Client: The target is the bacterial ribonuclease VapC: MIVVDASAMIEVLVGGDTDPALLDELTGDIAAPHVLDLEVLSVLRGLTLAGKLAPETADRALQEYFQLNIQRHSTALLAGRIWHLRYQFTAYDASYLALAEALGVPLITCDKKLAPPGHRAEVRLFPL

The starting design is a 63-residue minibinder: MSLEEFLEKYRKASPNARRNAALAIIIYFQRKGERAKKTIEKLKEQLEKEGVLDNPAKILEEQ

Predicted starting complex, target first:
């Protein structure tokens, strides 16, 4: 089992030359906070409106995304830990870190801003 | 990673992970196919410009 963030999910769905090791991380059980859905929708919307992503490609990416079997977790159970992390991380970033800590599983990300210390999550940064 | 490596992960996947393994395989090869398709289209366009290949759609439009 792994926790995936929006940066890794978007790279898998619409990245130009995605690292196969990142795709391999998604072949197992996947967990995420509920906010992942909104982040994925928001990023795909932004790319489409900027003309960086064809509308039909965005539609296919969303279809693939919502077919994934993702175990979604409520913010309420993570809120205390998210708040504790507030001086170093946004609430969005802290939700992924807090979930990975609570489950004792790696966080899969393409965002190097999550790699620094200040939490107990094992961060796996892609590309390698 | 080869198709056989992905298929092996799919065959060994837990019941909850089988859909994820299948989708990862599909996404990986769709992306490879899209890159190859784009390369072929760029090549065809260049060769039509050079007069080496005909454009079948243009032939049909001229009839």
């Amino acid at each position: 089992m792994i926790v995936v963030d929006a940066s890794a999910m978007i790279e898998v769905l619409v990245g130009g030359d995605t690292d196969p090791a990142l795709l391999d991380e998604l072949t197992g059980d996947i967990a995420a906070p509920h906010v992942l859905d909104l982040e994925v929708l928001s990023v795909l919307r932004g790319l489409t409106l900027a003309g960086k992503l064809a509308p039909e490609t965005a539609d296919r990416a969303l279809q693939e995304y919502f077919q994934l079997n993702i175990q979604r977790h409520s913010t309420a159970l993570l809120a205390g830990r998210i708040w504790h992390l507030r001086y170093q991380f946004t609430a969005y970033d802290a939700s992924y870190l807090a979930l990975a800590e609570a489950l004792g599983v790696p966080l899969i990300t393409c965002d190097k801003k999550l790699a620094p210390p200040g939490h107990r999550a094992e961060v796996r940064l892609f590309p390698l | 990673m080869s198709l056989e490596e992905f298929l092996e992960k799919y065959r060994k996947a837990s019941p909850n992970a089988r859909r994820n393994a299948a989708l990862a395989i599909i996404i990986y090869f769709q992306r490879k196919g899209e890159r190859a398709k784009k390369t072929i289209e760029k090549l065809k366009e260049q060769l039509e410009k050079e007069g080496v290949l005909d454009n079948p759609a243009k032939i049909l439009e001229e009839q």

How does it sit?

Consultant: Every structure and every effect on binding here comes from computation, not experiment. The binder's second helix supplies most of the interface. Its N20 hydrogen-bonds to the backbone of target G28 and N69, I27 rests against target V12, L23 and E64, and R31 reaches the backbone of target G15. From the first helix, F6 covers target L23 and T27, while K9 forms a salt bridge with target D24.

Client: Binder S2, in the opening loop, has no lasting target contact. Is binding impaired by S2→T?

Consultant: No, it's predicted to be preserved. Threonine finds no steady partner either, which probably explains the tie. The starting design remains the running best.

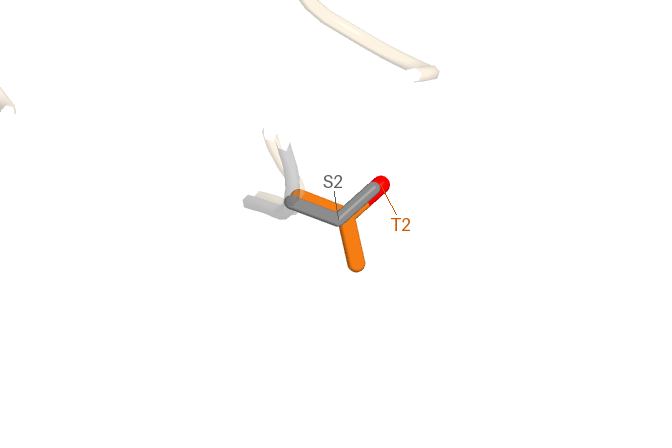
S2→T, with no target residue near enough to draw; close-ups show old side chains in gray, new ones in orange and target residues in blue. Throughout, dashed lines are the polar contacts of just the one model drawn; the text goes by what most predictions agree on, which may be fewer bonds.

Client: Binder R31 lies against target V14 and G15, and E34, in the third helix, pairs with target R60. Do R31→K and E34→N together disrupt association?

Consultant: No, predicted association is promoted, and both substitutions enter the running best. K31 hydrogen-bonds to target T18 and the backbone of target V12 and G15, while N34 gives up the salt bridge. Lysine's compact charged tip may suit the carbonyls exposed where that target helix ends, but neither substitution can take the credit alone.

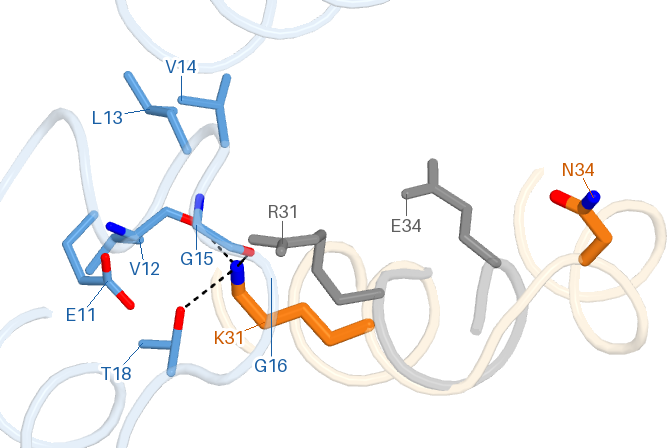
R31→K and E34→N, with target V12, G15 and T18.

Client: Binder loop residue S14 grazes target D29, while Q30, in the second helix, leans on target R60 and hydrogen-bonds to target E64. Tag the mutant with S14→H and Q30→H: better, worse or tie.

Consultant: Worse, by a large predicted margin. The histidines keep the same partners, so their own contacts don't explain the drop.

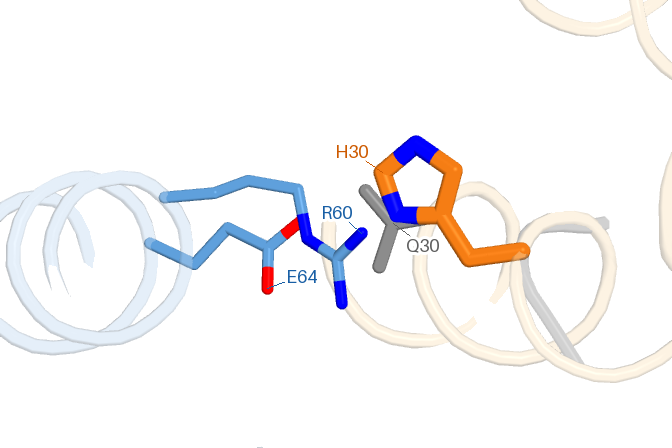
Q30→H, with target R60 and E64.

Client: L60, in the binder's tail loop, touches target D59 and Q63. Real talk, is L60→R bad news for binding?

Consultant: No, the prediction is neutral news. The arginine makes no stable contact, suggesting that the leucine's packing is dispensable. A tie leaves the running best as it is.

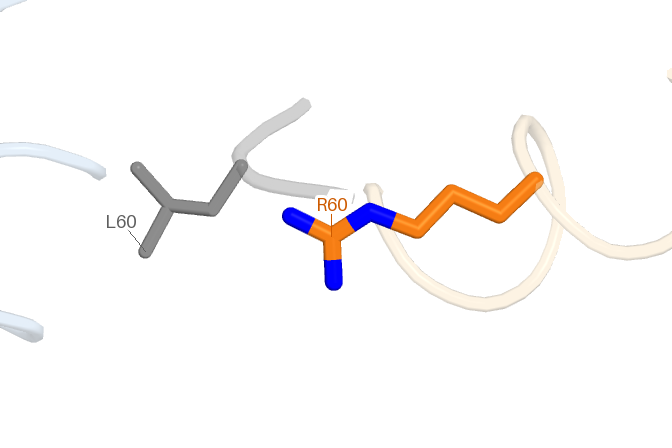
L60→R, with the old binder laid onto the new pose and no target residue near enough to draw.

Client: Binder L53, also in the tail, rests on target Q67. Does the L53→F mutant hold on more tightly?

Consultant: Seemingly not; its modelled grip stays similar. Phenylalanine rests on the same glutamine, so either large nonpolar side chain appears to serve.

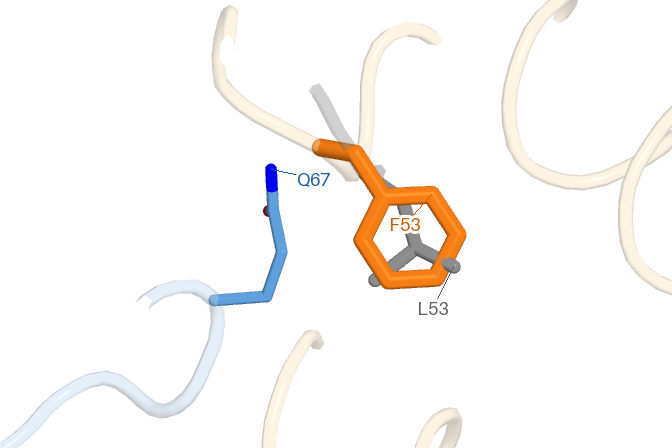
L53→F, with target Q67.

Client: Binder R19, in the second helix, hydrogen-bonds to both backbone and side chain of target Q67. Is binding diminished in the R19→S mutant?

Consultant: No, it is predicted to be undiminished. Serine keeps just the bond to the backbone, so arginine's extra reach and charge seem to add little.

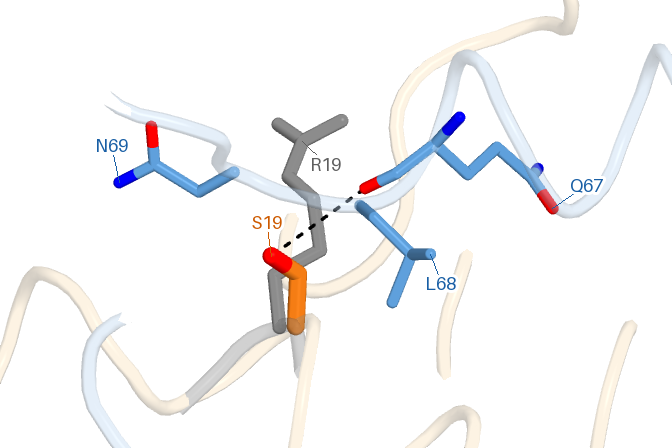
R19→S, with target Q67, L68 and N69.

Client: Is binding impaired by R19→K, which replaces that same partner of target Q67?

Consultant: No, computed binding is preserved. Lysine only brushes the glutamine, which suggests that even the bond to its backbone is optional. R19 stays.

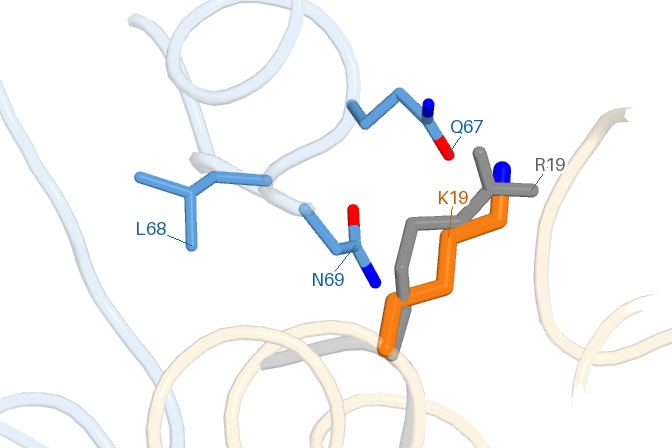
R19→K, with target Q67, L68 and N69.

Client: Binder K9 pairs with target D24. N20 bonds to the target backbone while nestling against target I30, L68 and N69. Do K9→R and N20→T disrupt association?

Consultant: Yes, predicted association is severely disrupted. The mutant can't be placed reliably, so there are no new contacts to read. Short, branched threonine plausibly cannot bridge target G28 and N69 as asparagine's amide does, though K9→R may share the blame.

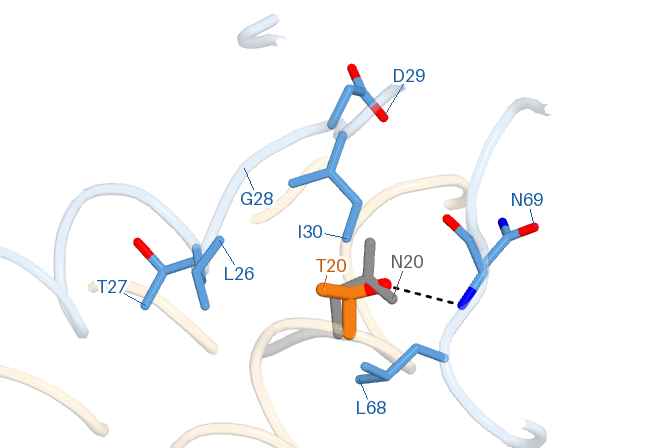
N20→T, with target G28, I30, L68 and N69.

Client: Binder K44, in the third helix, skims target R60 and E64, and the backbone of tail residue D54 bonds to target Q67. Is K44→H with D54→Y better, worse or a tie?

Consultant: A predicted tie. H44 grazes target Q67, while Y54 keeps the bond and adds packing there. A main-chain bond needs no particular side chain, which may explain the tolerance.

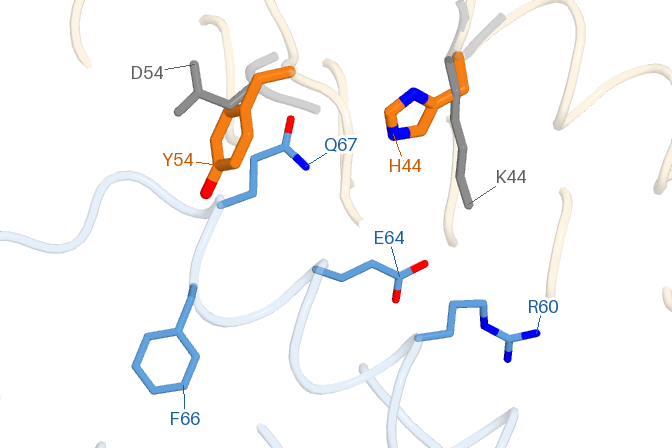
D54→Y and K44→H, with target R60, E64, F66 and Q67.

Client: I59, in the binder's tail, also touches target Q67. Is I59→V bad news?

Consultant: No, it's neutral news for predicted binding. The shorter valine loses that contact, which apparently contributes little.

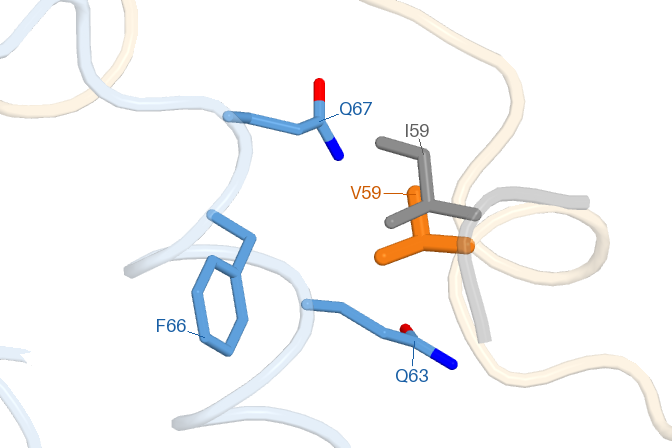
I59→V, with target Q63, F66 and Q67.

Client: Back to binder L53, lying against target Q67. Does the L53→N mutant hold on more tightly?

Consultant: Seemingly not; its modelled grip loosens. Asparagine loses the contact, and neighboring binder D54 loses its backbone bond. Since phenylalanine is tolerated, nonpolar bulk here probably keeps the loop seated.

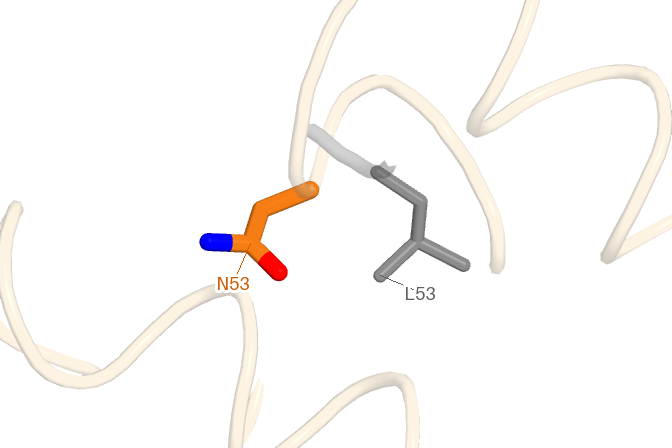
L53→N, with the old binder laid onto the new pose and no target residue near enough to draw.

Client: P56, in the binder's tail, sits against target Q63. Is binding diminished in the P56→F mutant?

Consultant: No; predicted binding is greatly enhanced, and this becomes the running best. F56 packs against target Q67 and makes a backbone hydrogen bond to target Q63, which binder I59 now touches too. Proline has no backbone NH and restricts the chain's shape, so replacing it may allow that bond while adding a broad ring for packing.

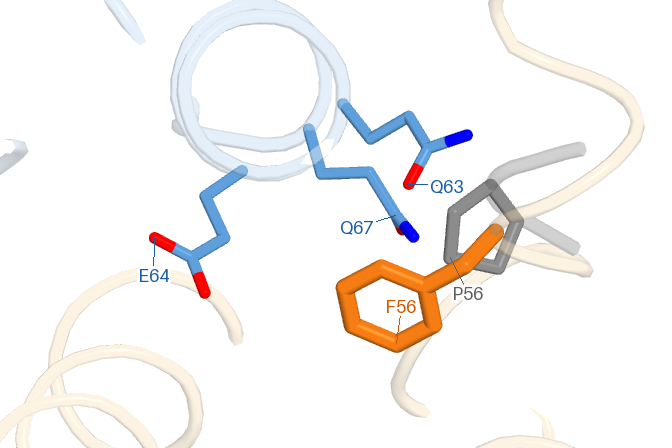
P56→F, with target Q63, E64 and Q67.

Client: Binder K31 now bonds to target T18 and the backbone of target E11, V12 and G15, while L53 still meets target Q67. Is binding impaired by K31→L with L53→N?

Consultant: Yes, heavily impaired in the prediction. Leucine's side chain cannot hydrogen-bond and only skims the site. N53 loses its contact, and the backbone bonds of binder D54 and F56 disappear. L53→N is already unfavorable alone, so K31→L probably accounts for only part of this.

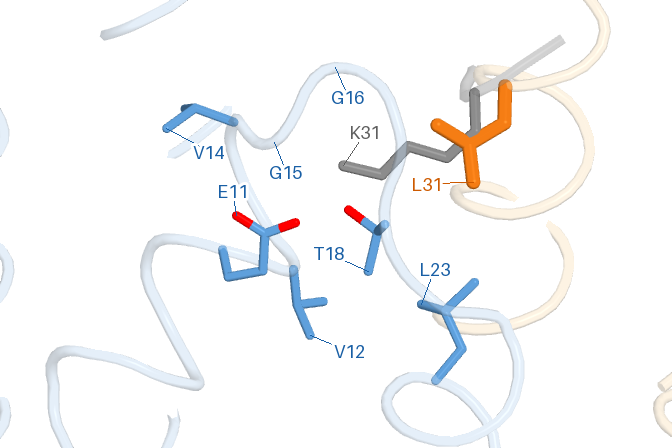
K31→L, with target E11, V12, G15 and T18.

Client: Binder Y28 just brushes target L23, and K31 has those same bonds. Do Y28→F and K31→R disrupt association?

Consultant: Yes, modelled association is badly disrupted. F28 remains a glancing contact. R31 keeps the other bonds but misses target E11, and binder F56 loses its backbone bond. Arginine's broad tip may fit less well, although losing tyrosine's hydroxyl could also matter.

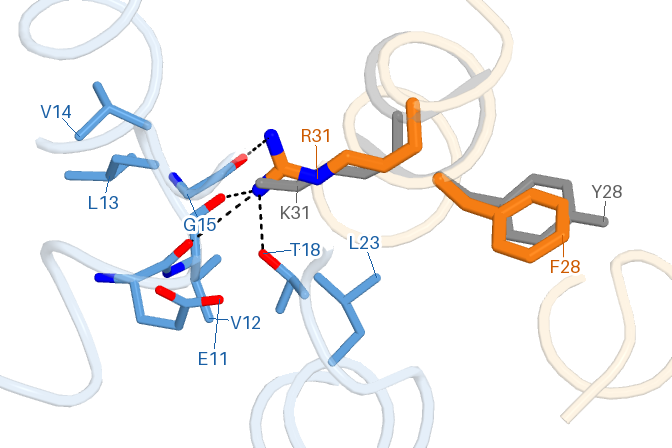
K31→R and Y28→F, with target E11, V12, G15, T18 and L23.

Client: Binder N16, early in the second helix, bonds through its backbone to target N69. How would you tag N16→S combined with K31→R?

Consultant: Worse, and by a lot, as computed. S16 keeps that bond and adds one to target D29, but R31 bonds only to target T18, losing lysine's hold on the backbone. Its recurrence casts suspicion on K31→R, though neither mutant isolates it.

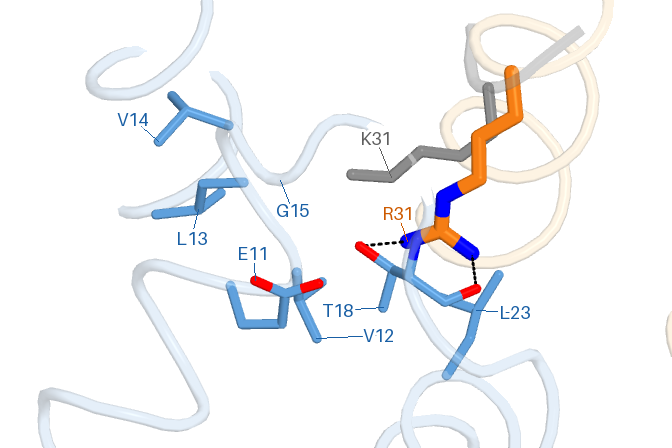
K31→R, with target E11, V12, G15 and T18.

Client: Binder I27, in the second helix, presses on target V12 and L23. Frankly, is I27→T bad news?

Consultant: Yes, predicted binding suffers greatly. Threonine touches the same residues, so the likely cost is a polar hydroxyl against a greasy patch that offers it no bonding partner.

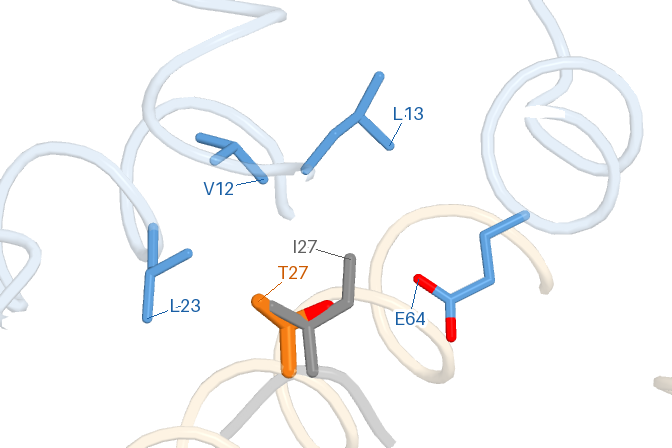
I27→T, with target V12, L13, L23 and E64.

Client: Binder N20 bridges target G28 and N69, and F56 engages target Q63 and Q67. Does the mutant with N20→K and F56→T hold on more tightly?

Consultant: Seemingly not; its predicted grip loosens drastically, and no trustworthy bound arrangement emerges. Lysine may be too long for the asparagine's niche, and threonine lacks the ring, but their effects can't be separated.

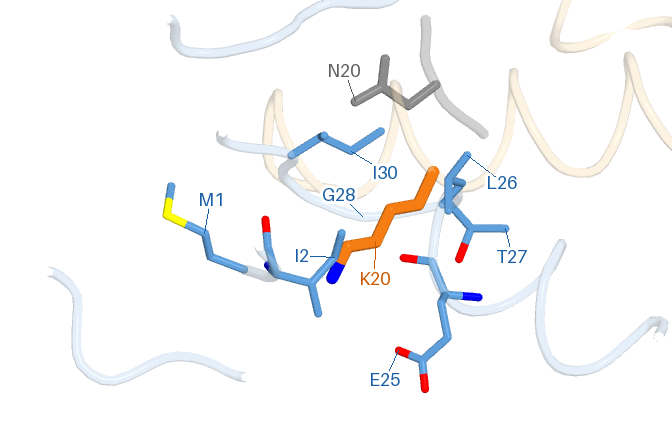
N20→K, with the mutant laid onto the earlier design's pose, beside target T27, G28 and I30.

Client: Binder F6, in the first helix, covers target L23, D24 and T27. Is binding diminished in the F6→K mutant?

Consultant: Yes, expected binding is diminished. K6 forms a salt bridge with target D24, but binder K9 loses its own. The mutant seems to surrender nonpolar packing merely to move a charge pair.

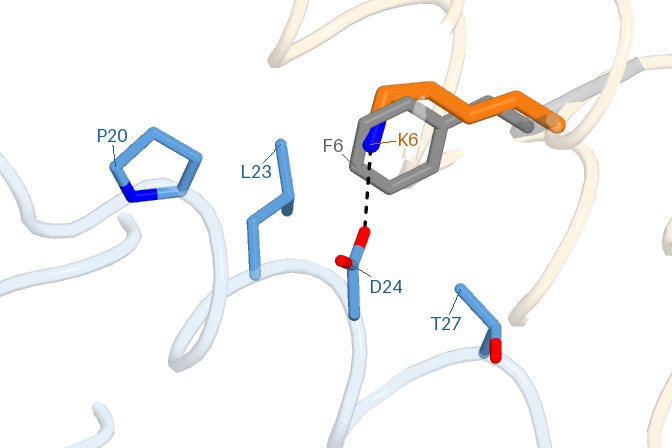
F6→K, with target P20, L23, D24 and T27.

Client: Returning to binder I27, against target V12 and L23, is binding impaired by I27→V?

Consultant: No, it's preserved in the prediction, and I27 stays. Valine keeps both partners. It is nearly threonine's shape, which points to polarity rather than size as the trouble with I27→T.

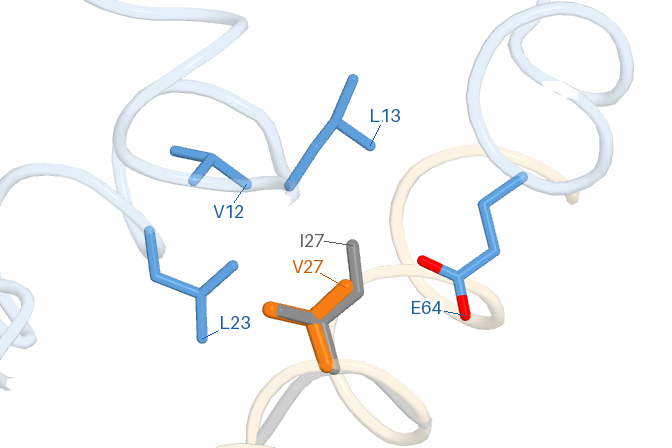
I27→V, with target V12, L13, L23 and E64.

Client: Which design comes out best overall?

Consultant: The one carrying R31→K, E34→N and P56→F, which is predicted to bind far better than the start, with a confidently modelled interface: MSLEEFLEKYRKASPNARRNAALAIIIYFQKKGNRAKKTIEKLKEQLEKEGVLDNFAKILEEQ

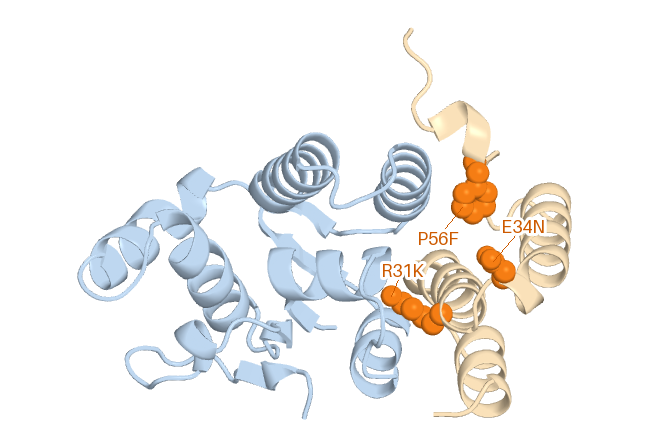
The whole final complex, with the target pale blue, the binder pale orange and the side chains from R31→K, E34→N and P56→F as orange spheres.

Client: So what does this target want from a binder?

Consultant: The predictions favor nonpolar packing combined with hydrogen bonds to exposed target backbone. Single substitutions support phenylalanine at binder position 56 beside target Q63 and Q67, isoleucine or valine at 27 against target V12 and L23, phenylalanine at 6, and leucine or phenylalanine at 53. Paired substitutions suggest, less firmly, lysine at 31 for the target backbone from E11 to G15, and asparagine at 20 between target G28 and N69.

Binder positions 2, 19, 44, 54, 59 and 60 tolerate the changes tried. The predictions argue against proline at 56, against polar replacements at 6, 27 and 53, even one offering a salt bridge, and, more tentatively, against disturbing N20 or K31.